The target is gamma interferon inducible lysosomal thiol reductase from Rhabditida.

Target sequence: MLNWILASVLVSCAYGQVVNVTIFTESQCPYCTRLLREQIWPFYVNRPGIMNLQVIPFGKGDCEYDYNRNFHCKCMHGPTECDLNRLQNCAISYFPRRHLGLITCIQGLSTLREAFSRCLSRLSVRTQSQRRYLRSVP

Starting minibinder sequence: QKALTSKDFPPLIRILDGDDDDDDDSPVRVEVDGNDVYFDLYDDDGDSVIIVVSKEDLEILERLQ

Computed backbone of the complex, before any changes:
């Protein structure tokens, strides 16, 4: 009896074919903005459970080691893009159930202040680590 | 106008940029490296977005069309 129930559960999980999609983005790249708004978001919403999406905001500019052996990559659209990439990464970590909506809201904005005001300032905060993070945003 | 999203293929499955002789419409390149397929949406100014999907998962996406 129990083994038959477990086998049924395993078969049910196999019905949901999940595809893994990784997207490397830059917070101020127009193509990334268009892709997220016109392709990724509509697909994600219209076919729930099909896609396991991993968005990786990062700098695509020159990368180098500095004197302190720290690896640094510049951002294609300047240092503000790096700040916004970091904001998107932190939103993924602290708000996992809202991450794609937050990433998309931040995407294409010009400053951290604008991103916080438009995308983060009205979030319902449910954990202390979320609250602590929001207070650390400049 | 937008070869990137031409036709209403489900969004990620058929990003083609040089399928025919018209070369410079494109902003999409496709590369295969081992089991991974890379879709690079780029322009001459260096703006790009990169999408990575395994060959197996890409086949699943094609069947969902």
């Amino acid at each position: 009896m129990l083994n038959w129930i477990l086998a049924s559960v395993l078969v049910s999980c196999a019905y949901g074919q999940v595809v893994n999609v990784t997207i490397f983005t830059e917070s101020q790249c127009p193509y990334c903005t268009r892709l997220l708004r016109e392709q990724i978001w509509p697909f994600y919403v219209n076919r729930p459970g099909i896609m396991n999406l991993q968005v990786i905001p990062f700098g695509k500019g020159d990368c180098e080691y500095d004197y302190n052996r720290n690896f640094h990559c510049k951002c294609m659209h300047g240092p503000t893009e790096c700040d916004l990439n970091r904001l998107q990464n932190c939103a993924i970590s602290y708000f996992p159930r809202r991450h794609l909506g937050l990433i998309t809201c931040i995407q294409g904005l010009s400053t951290l202040r604008e991103a916080f005001s438009r995308c983060l300032s009205r979030l319902s905060v449910r954990t202390q680590s979320q609250r602590r993070y929001l207070r650390s945003v400049p | 106008q937008k070869a990137l999203t031409s036709k209403d293929f489900p969004p990620l499955i058929r990003i083609l940029d040089g399928d025919d002789d018209d070369d410079d419409d494109s902003p999409v390149r496709v590369e295969v490296d081992g089991n991974d397929v890379y879709f690079d949406l780029y322009d001459d100014d260096g703006d790009s977005v990169i999408i990575v999907v395994s060959k197996e998962d890409l086949e699943i996406l094609e069947r969902l069309q």

All structures and changes in binding described here are predicted by computation, and none is measured.

Step 1 makes the binder mutations D20L, D47N, I60K and L64V. D20 has no regular partner, D47 touches target C29 and H77, I60 rests on target Q17 and V19, and L64 grazes target R47 and I50. Predicted binding is stronger, and this variant becomes the incumbent, the design on which further mutations are made. L20 lies against target Y31 and R34, while N47 keeps its contacts and adds Y31. Binder K60 retains only target V19, and the V64 backbone hydrogen-bonds to target R47. Covering the tyrosine ring plausibly helps, though no mutation can be credited alone.

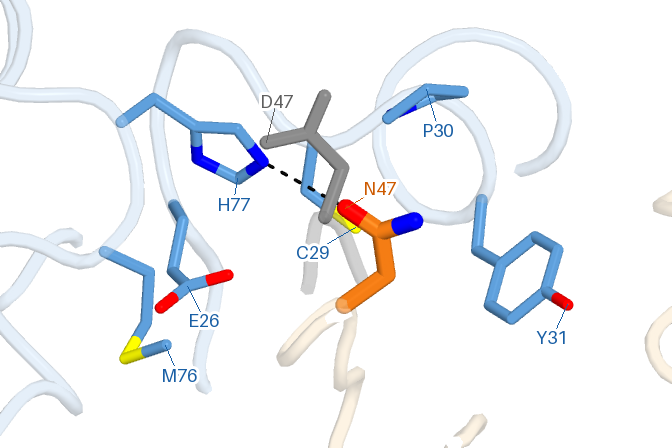
D47N beside target C29, Y31 and H77, with the old side chain gray, the new one orange and target residues blue. In every panel, a dashed line is a polar contact in that particular model; the text goes by what most predictions agree on, which may be fewer bonds.

Step 2 tries D21H, D43L, D57E and L58N. D43 hydrogen-bonds to target Y31 and D57 to target N20; D21 brushes target Y31 and R34, and L58 has no lasting contact. The set is predicted to be severely damaging. No reliable complex emerges, perhaps because leucine cannot hydrogen-bond through its side chain and glutamate overreaches.

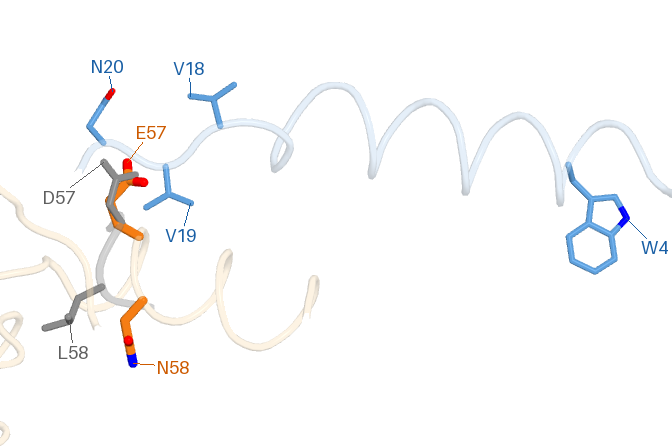
D57E and L58N near target V18, V19 and N20.

Step 3 introduces L16K, S48V, I51Y and L61P. L16 and I51 touch target L35, I51 also meets target I23, S48 bonds to target K60, and L61 sits on target V19. Predicted binding is much weaker, with no dependable placement of the binder. A charge or bulky ring may disrupt the nonpolar patch, and proline may break the binder's second helix.

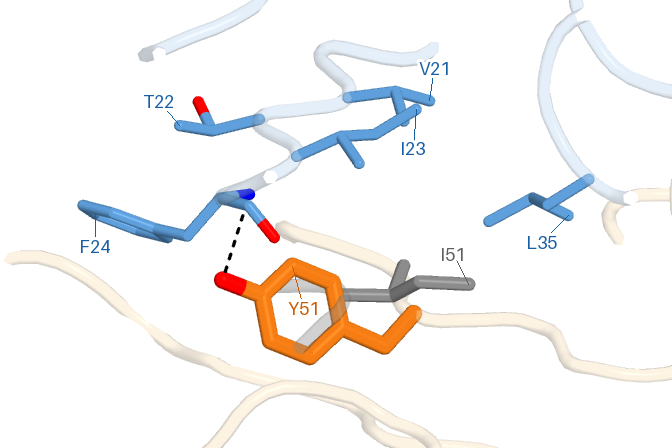
I51Y with target I23, F24 and L35.

Step 4 combines V37E in the second strand with L58F, E59L and E62R in the second helix. None of the original residues consistently touches the target. Predicted binding is weaker. The replacements make no steady contact either, so the interface does not explain the loss.

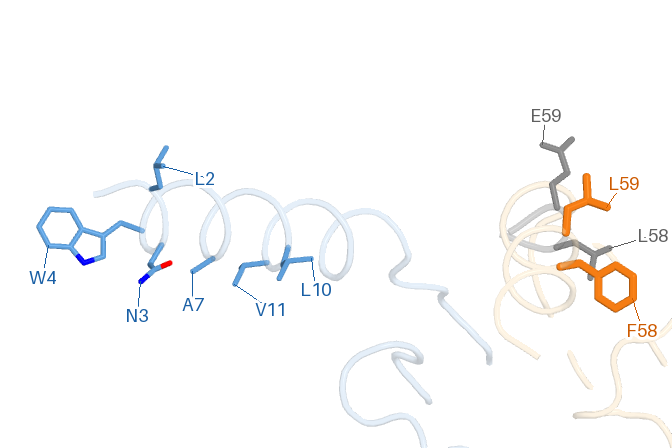
E59L and L58F with target W4, A7 and L10.

Step 5 makes L16I, L20I, K60L and E62T. The first three positions touch target L35, the Y31 and R34 pair, and V19, respectively; E62 has no regular partner. The combination is predicted to be damaging. L60 adds target Q17, but I16 loses target L35 and I20 loses target Y31. Isoleucine branches nearer the backbone than leucine and may fit these sites less well.

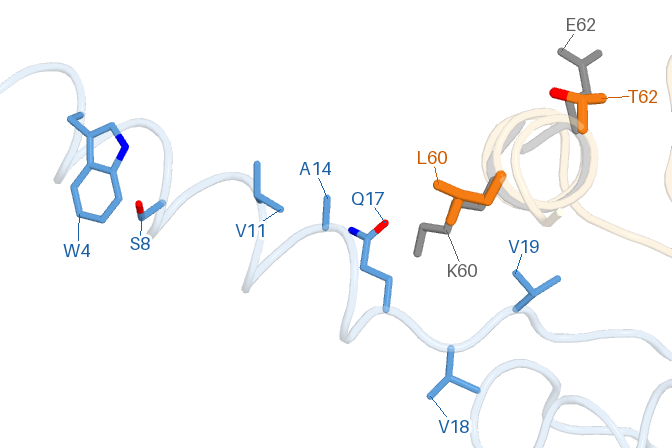
K60L and E62T near target Q17, V18 and V19.

Step 6 pairs D45K, at a loop residue skimming target M76, with V53I, at a third-strand residue resting on target V21. The pair is predicted to be advantageous and joins the incumbent. K45 has no steady partner, I53 stays on V21, and binder S48 gains a backbone hydrogen bond to target E26. Fuller packing or a less acidic loop could account for the gain.

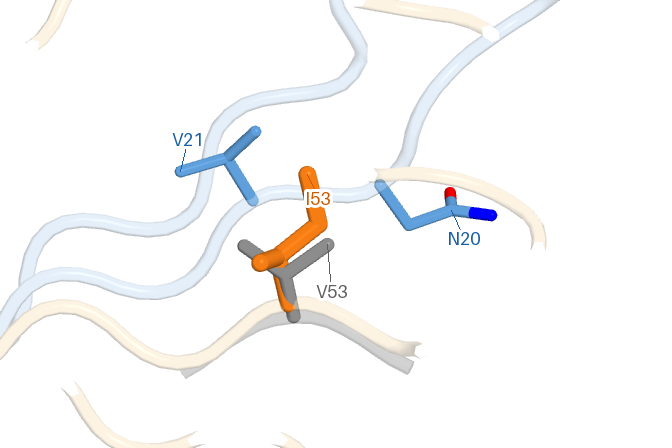
V53I beside target N20 and V21.

Step 7 tests P11V, L41F, N47R and D57E. P11 grazes target Q39, L41 and N47 touch target Y31, and N47 and D57 hydrogen-bond to target H77 and N20, respectively. Predicted binding is far weaker, and the binder's position becomes uncertain. Larger side chains may crowd Y31, and D57E again falls under suspicion.

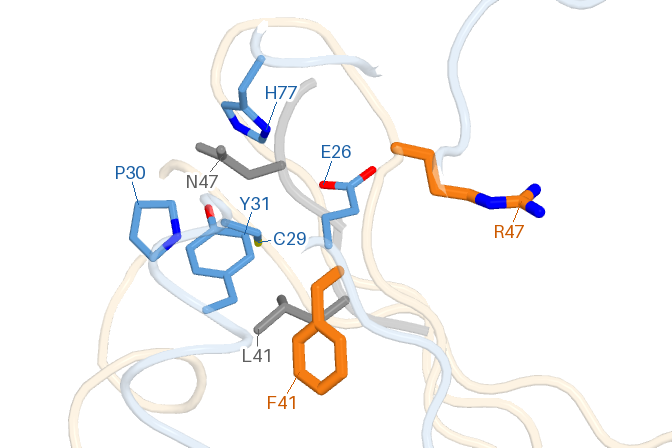
N47R and L41F with target C29, Y31 and H77.

Step 8 brings L41I, N47I, V52T and K60L. L41 meets target Y31, N47 touches target C29 through Y31 and H77, V52 lies on target F24, and binder K60 on target V19. This is predicted to be highly damaging. I47 loses the asparagine's contacts, while T52 keeps its backbone bond to target T22 but leaves F24. Polarity seems misplaced at both sites: a hydrogen-bonding residue becomes nonpolar, and a packing residue acquires a hydroxyl.

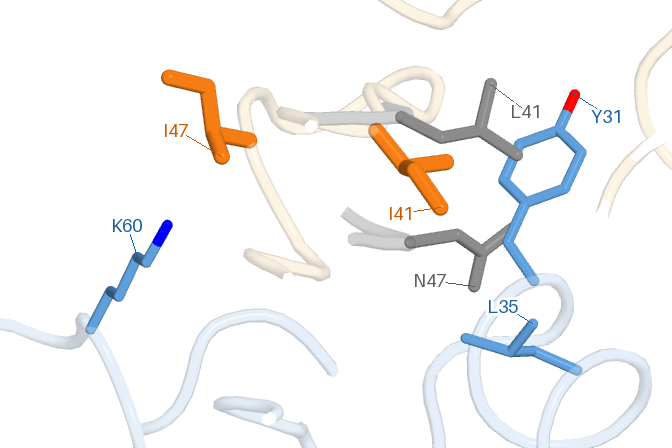
N47I and L41I with target Y31, L35 and K60.

Step 9 applies I15Y, S48I, I50Y and V52T. I15 touches target L35 and Q39, and S48 meets target E26 and K60. Binder I50 and V52 pair with the target's strand and lean on its F24. Predicted binding is much weaker. With no trustworthy complex to inspect, one can only infer that the tyrosines are too bulky or the strand packing is spoiled.

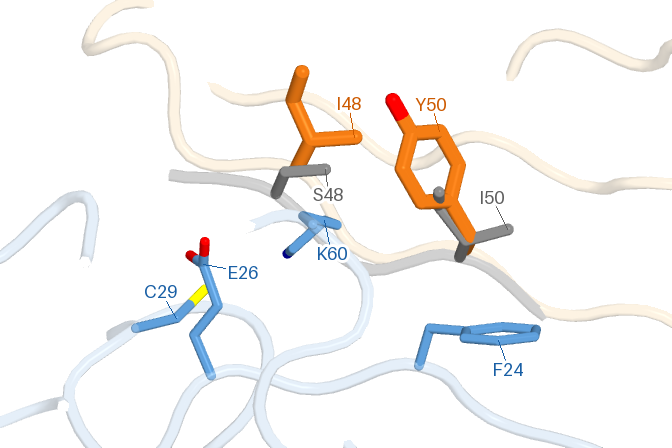
S48I and I50Y near target F24, E26 and K60.

Step 10 makes N47A, S48R, I50V and I51T, where the old residues' target partners include H77, K60, F24 and L35, respectively. The mutations are predicted to be very damaging. A47 touches only target M76, V50 preserves its contacts, and T51 merely grazes the target. R48 sits near target K60, so repulsion between positive charges probably compounds the lost packing.

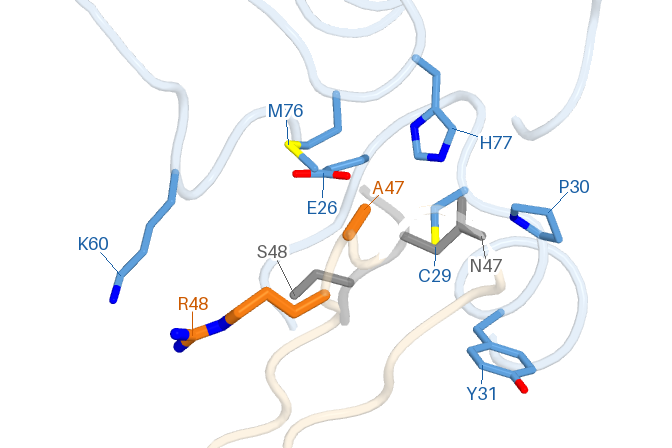
S48R and N47A with target K60, M76 and H77.

Step 11 shortens two side chains through L12V and V49A. L12, in the first helix, touches target Q39, I40 and F43, and V49 touches target C32. Predicted binding is weaker. A49 still meets C32, but V12 reaches only Q39, suggesting that leucine's length matters for contacting the nonpolar residues of this target helix.

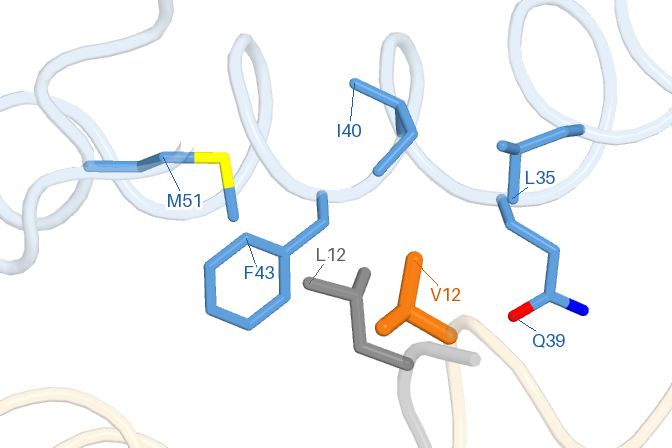
L12V beside target Q39, I40 and F43.

Step 12 tries S48Y, I51N, V52E and V64W. S48 meets target E26 and K60, I51 and V52 rest on target L35 and F24, and V64 bonds to target R47. Predicted binding is far weaker, and no credible bound arrangement appears. Polar side chains on the binder's packing strand are a likely cause, although the added rings may contribute.

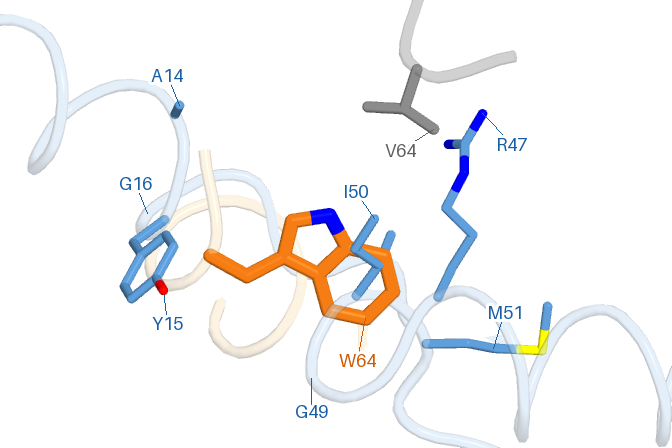
V64W near target R47, I50 and M51.

Step 13 couples I15K with D57E. I15 lies against target L35 and Q39, while D57 touches target V19 and hydrogen-bonds to both backbone and side chain of target N20. The pair is predicted to be severely damaging, leaving the complex unresolved. Every variant with D57E has fared this way, hinting that aspartate's length matters, but the new charge at binder position 15 could also be responsible here.

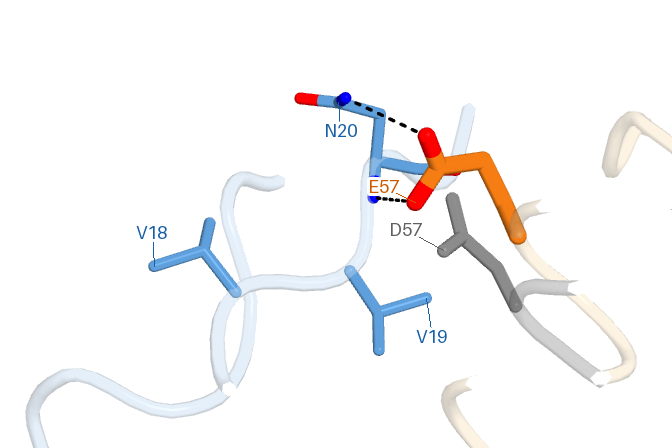
D57E beside target V18, V19 and N20.

Step 14 introduces D19N, S48T, I51V and V64I. D19, S48 and V64 make backbone hydrogen bonds to target R34, E26 and R47, respectively, and I51 touches target L35. The set is predicted to be tolerated, with no clear gain, so the incumbent stays. N19 and T48 make only glancing contacts, V51 settles on target I23, and I64 keeps its bond. Retaining a nonpolar residue at binder position 51 may limit the disturbance.

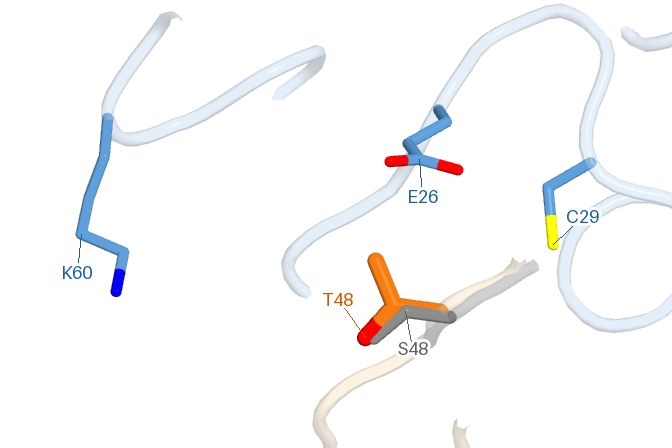
S48T with target E26, C29 and K60.

Step 15 tests L12Y, D43Q, V52P and I53E. L12 touches target Q39, I40 and F43, D43 bonds to target Y31, V52 pairs with target T22, and I53 rests on target V21. Predicted binding is much weaker, with no convincing complex. Proline lacks the amide hydrogen used in strand pairing, and glutamate is a poor partner for valine, so either could undo the strand contact.

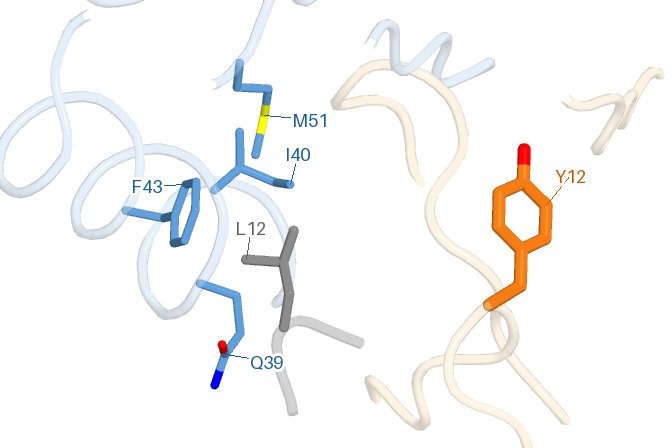
L12Y near target Q39, I40, F43 and M51.

Step 16 makes D17M, D25N, S48E and V49P. Neither aspartate has a regular partner; S48 meets target E26 and K60, and V49 touches target C32. Predicted binding is stronger, and the variant becomes the incumbent. P49 nestles against target I23, Y31 and C32, E48 makes a backbone hydrogen bond to target K60, M17 brushes Y31, and N25 remains free. The binder shifts, gaining a salt bridge from its D8 to target R47 while losing some contacts, including the bond from its D43 to Y31. Proline's broader packing and an acid near the lysine may both help, but their effects cannot be separated.

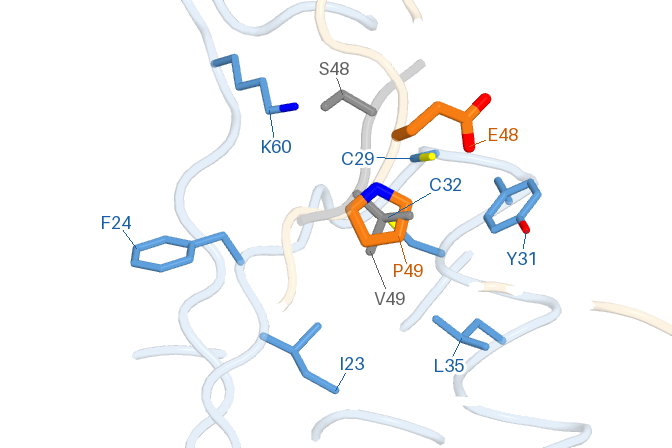
S48E and V49P with target I23, Y31, C32 and K60.

The best design carries D17M, D20L, D25N, D45K, D47N, S48E, V49P, V53I, I60K and L64V. Its predicted binding is far stronger than that of the starting design, and its interface is modelled with confidence.

Final sequence: QKALTSKDFPPLIRILMGDLDDDDNSPVRVEVDGNDVYFDLYDDKGNEPIIVISKEDLEKLERVQ

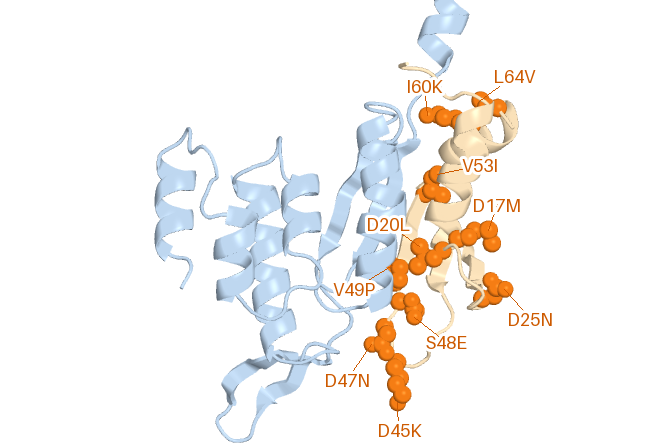
The final complex, with the target pale blue, the binder pale orange and side chains that differ from the start as orange spheres.

The predictions favor a binder whose third strand pairs, through positions 50 and 52, with the backbone of target F24 and T22. Isoleucine or valine suits binder positions 50 to 53, along the target's nonpolar strand. In the preceding binder loop, the preferred combination is N47 beside target H77, E48 beside target K60 and P49 against target C32.

Around this core, the predictions favor binder L12 and I15 against the target helix bearing Q39 and F43, and binder L20 and L41 over target Y31. Binder D57 hydrogen-bonds to target N20, and binder L61 covers target V19. Binder aspartates 8, 22 and 40 form salt bridges with target R47, R34 and K60.

They disfavor polar, aromatic or proline residues in the pairing strand, positive charge at binder positions 15, 16, 47 and 48, a shorter side chain at 12 and a longer one at 57. Because every step changes several residues, each preference remains an inference from combinations.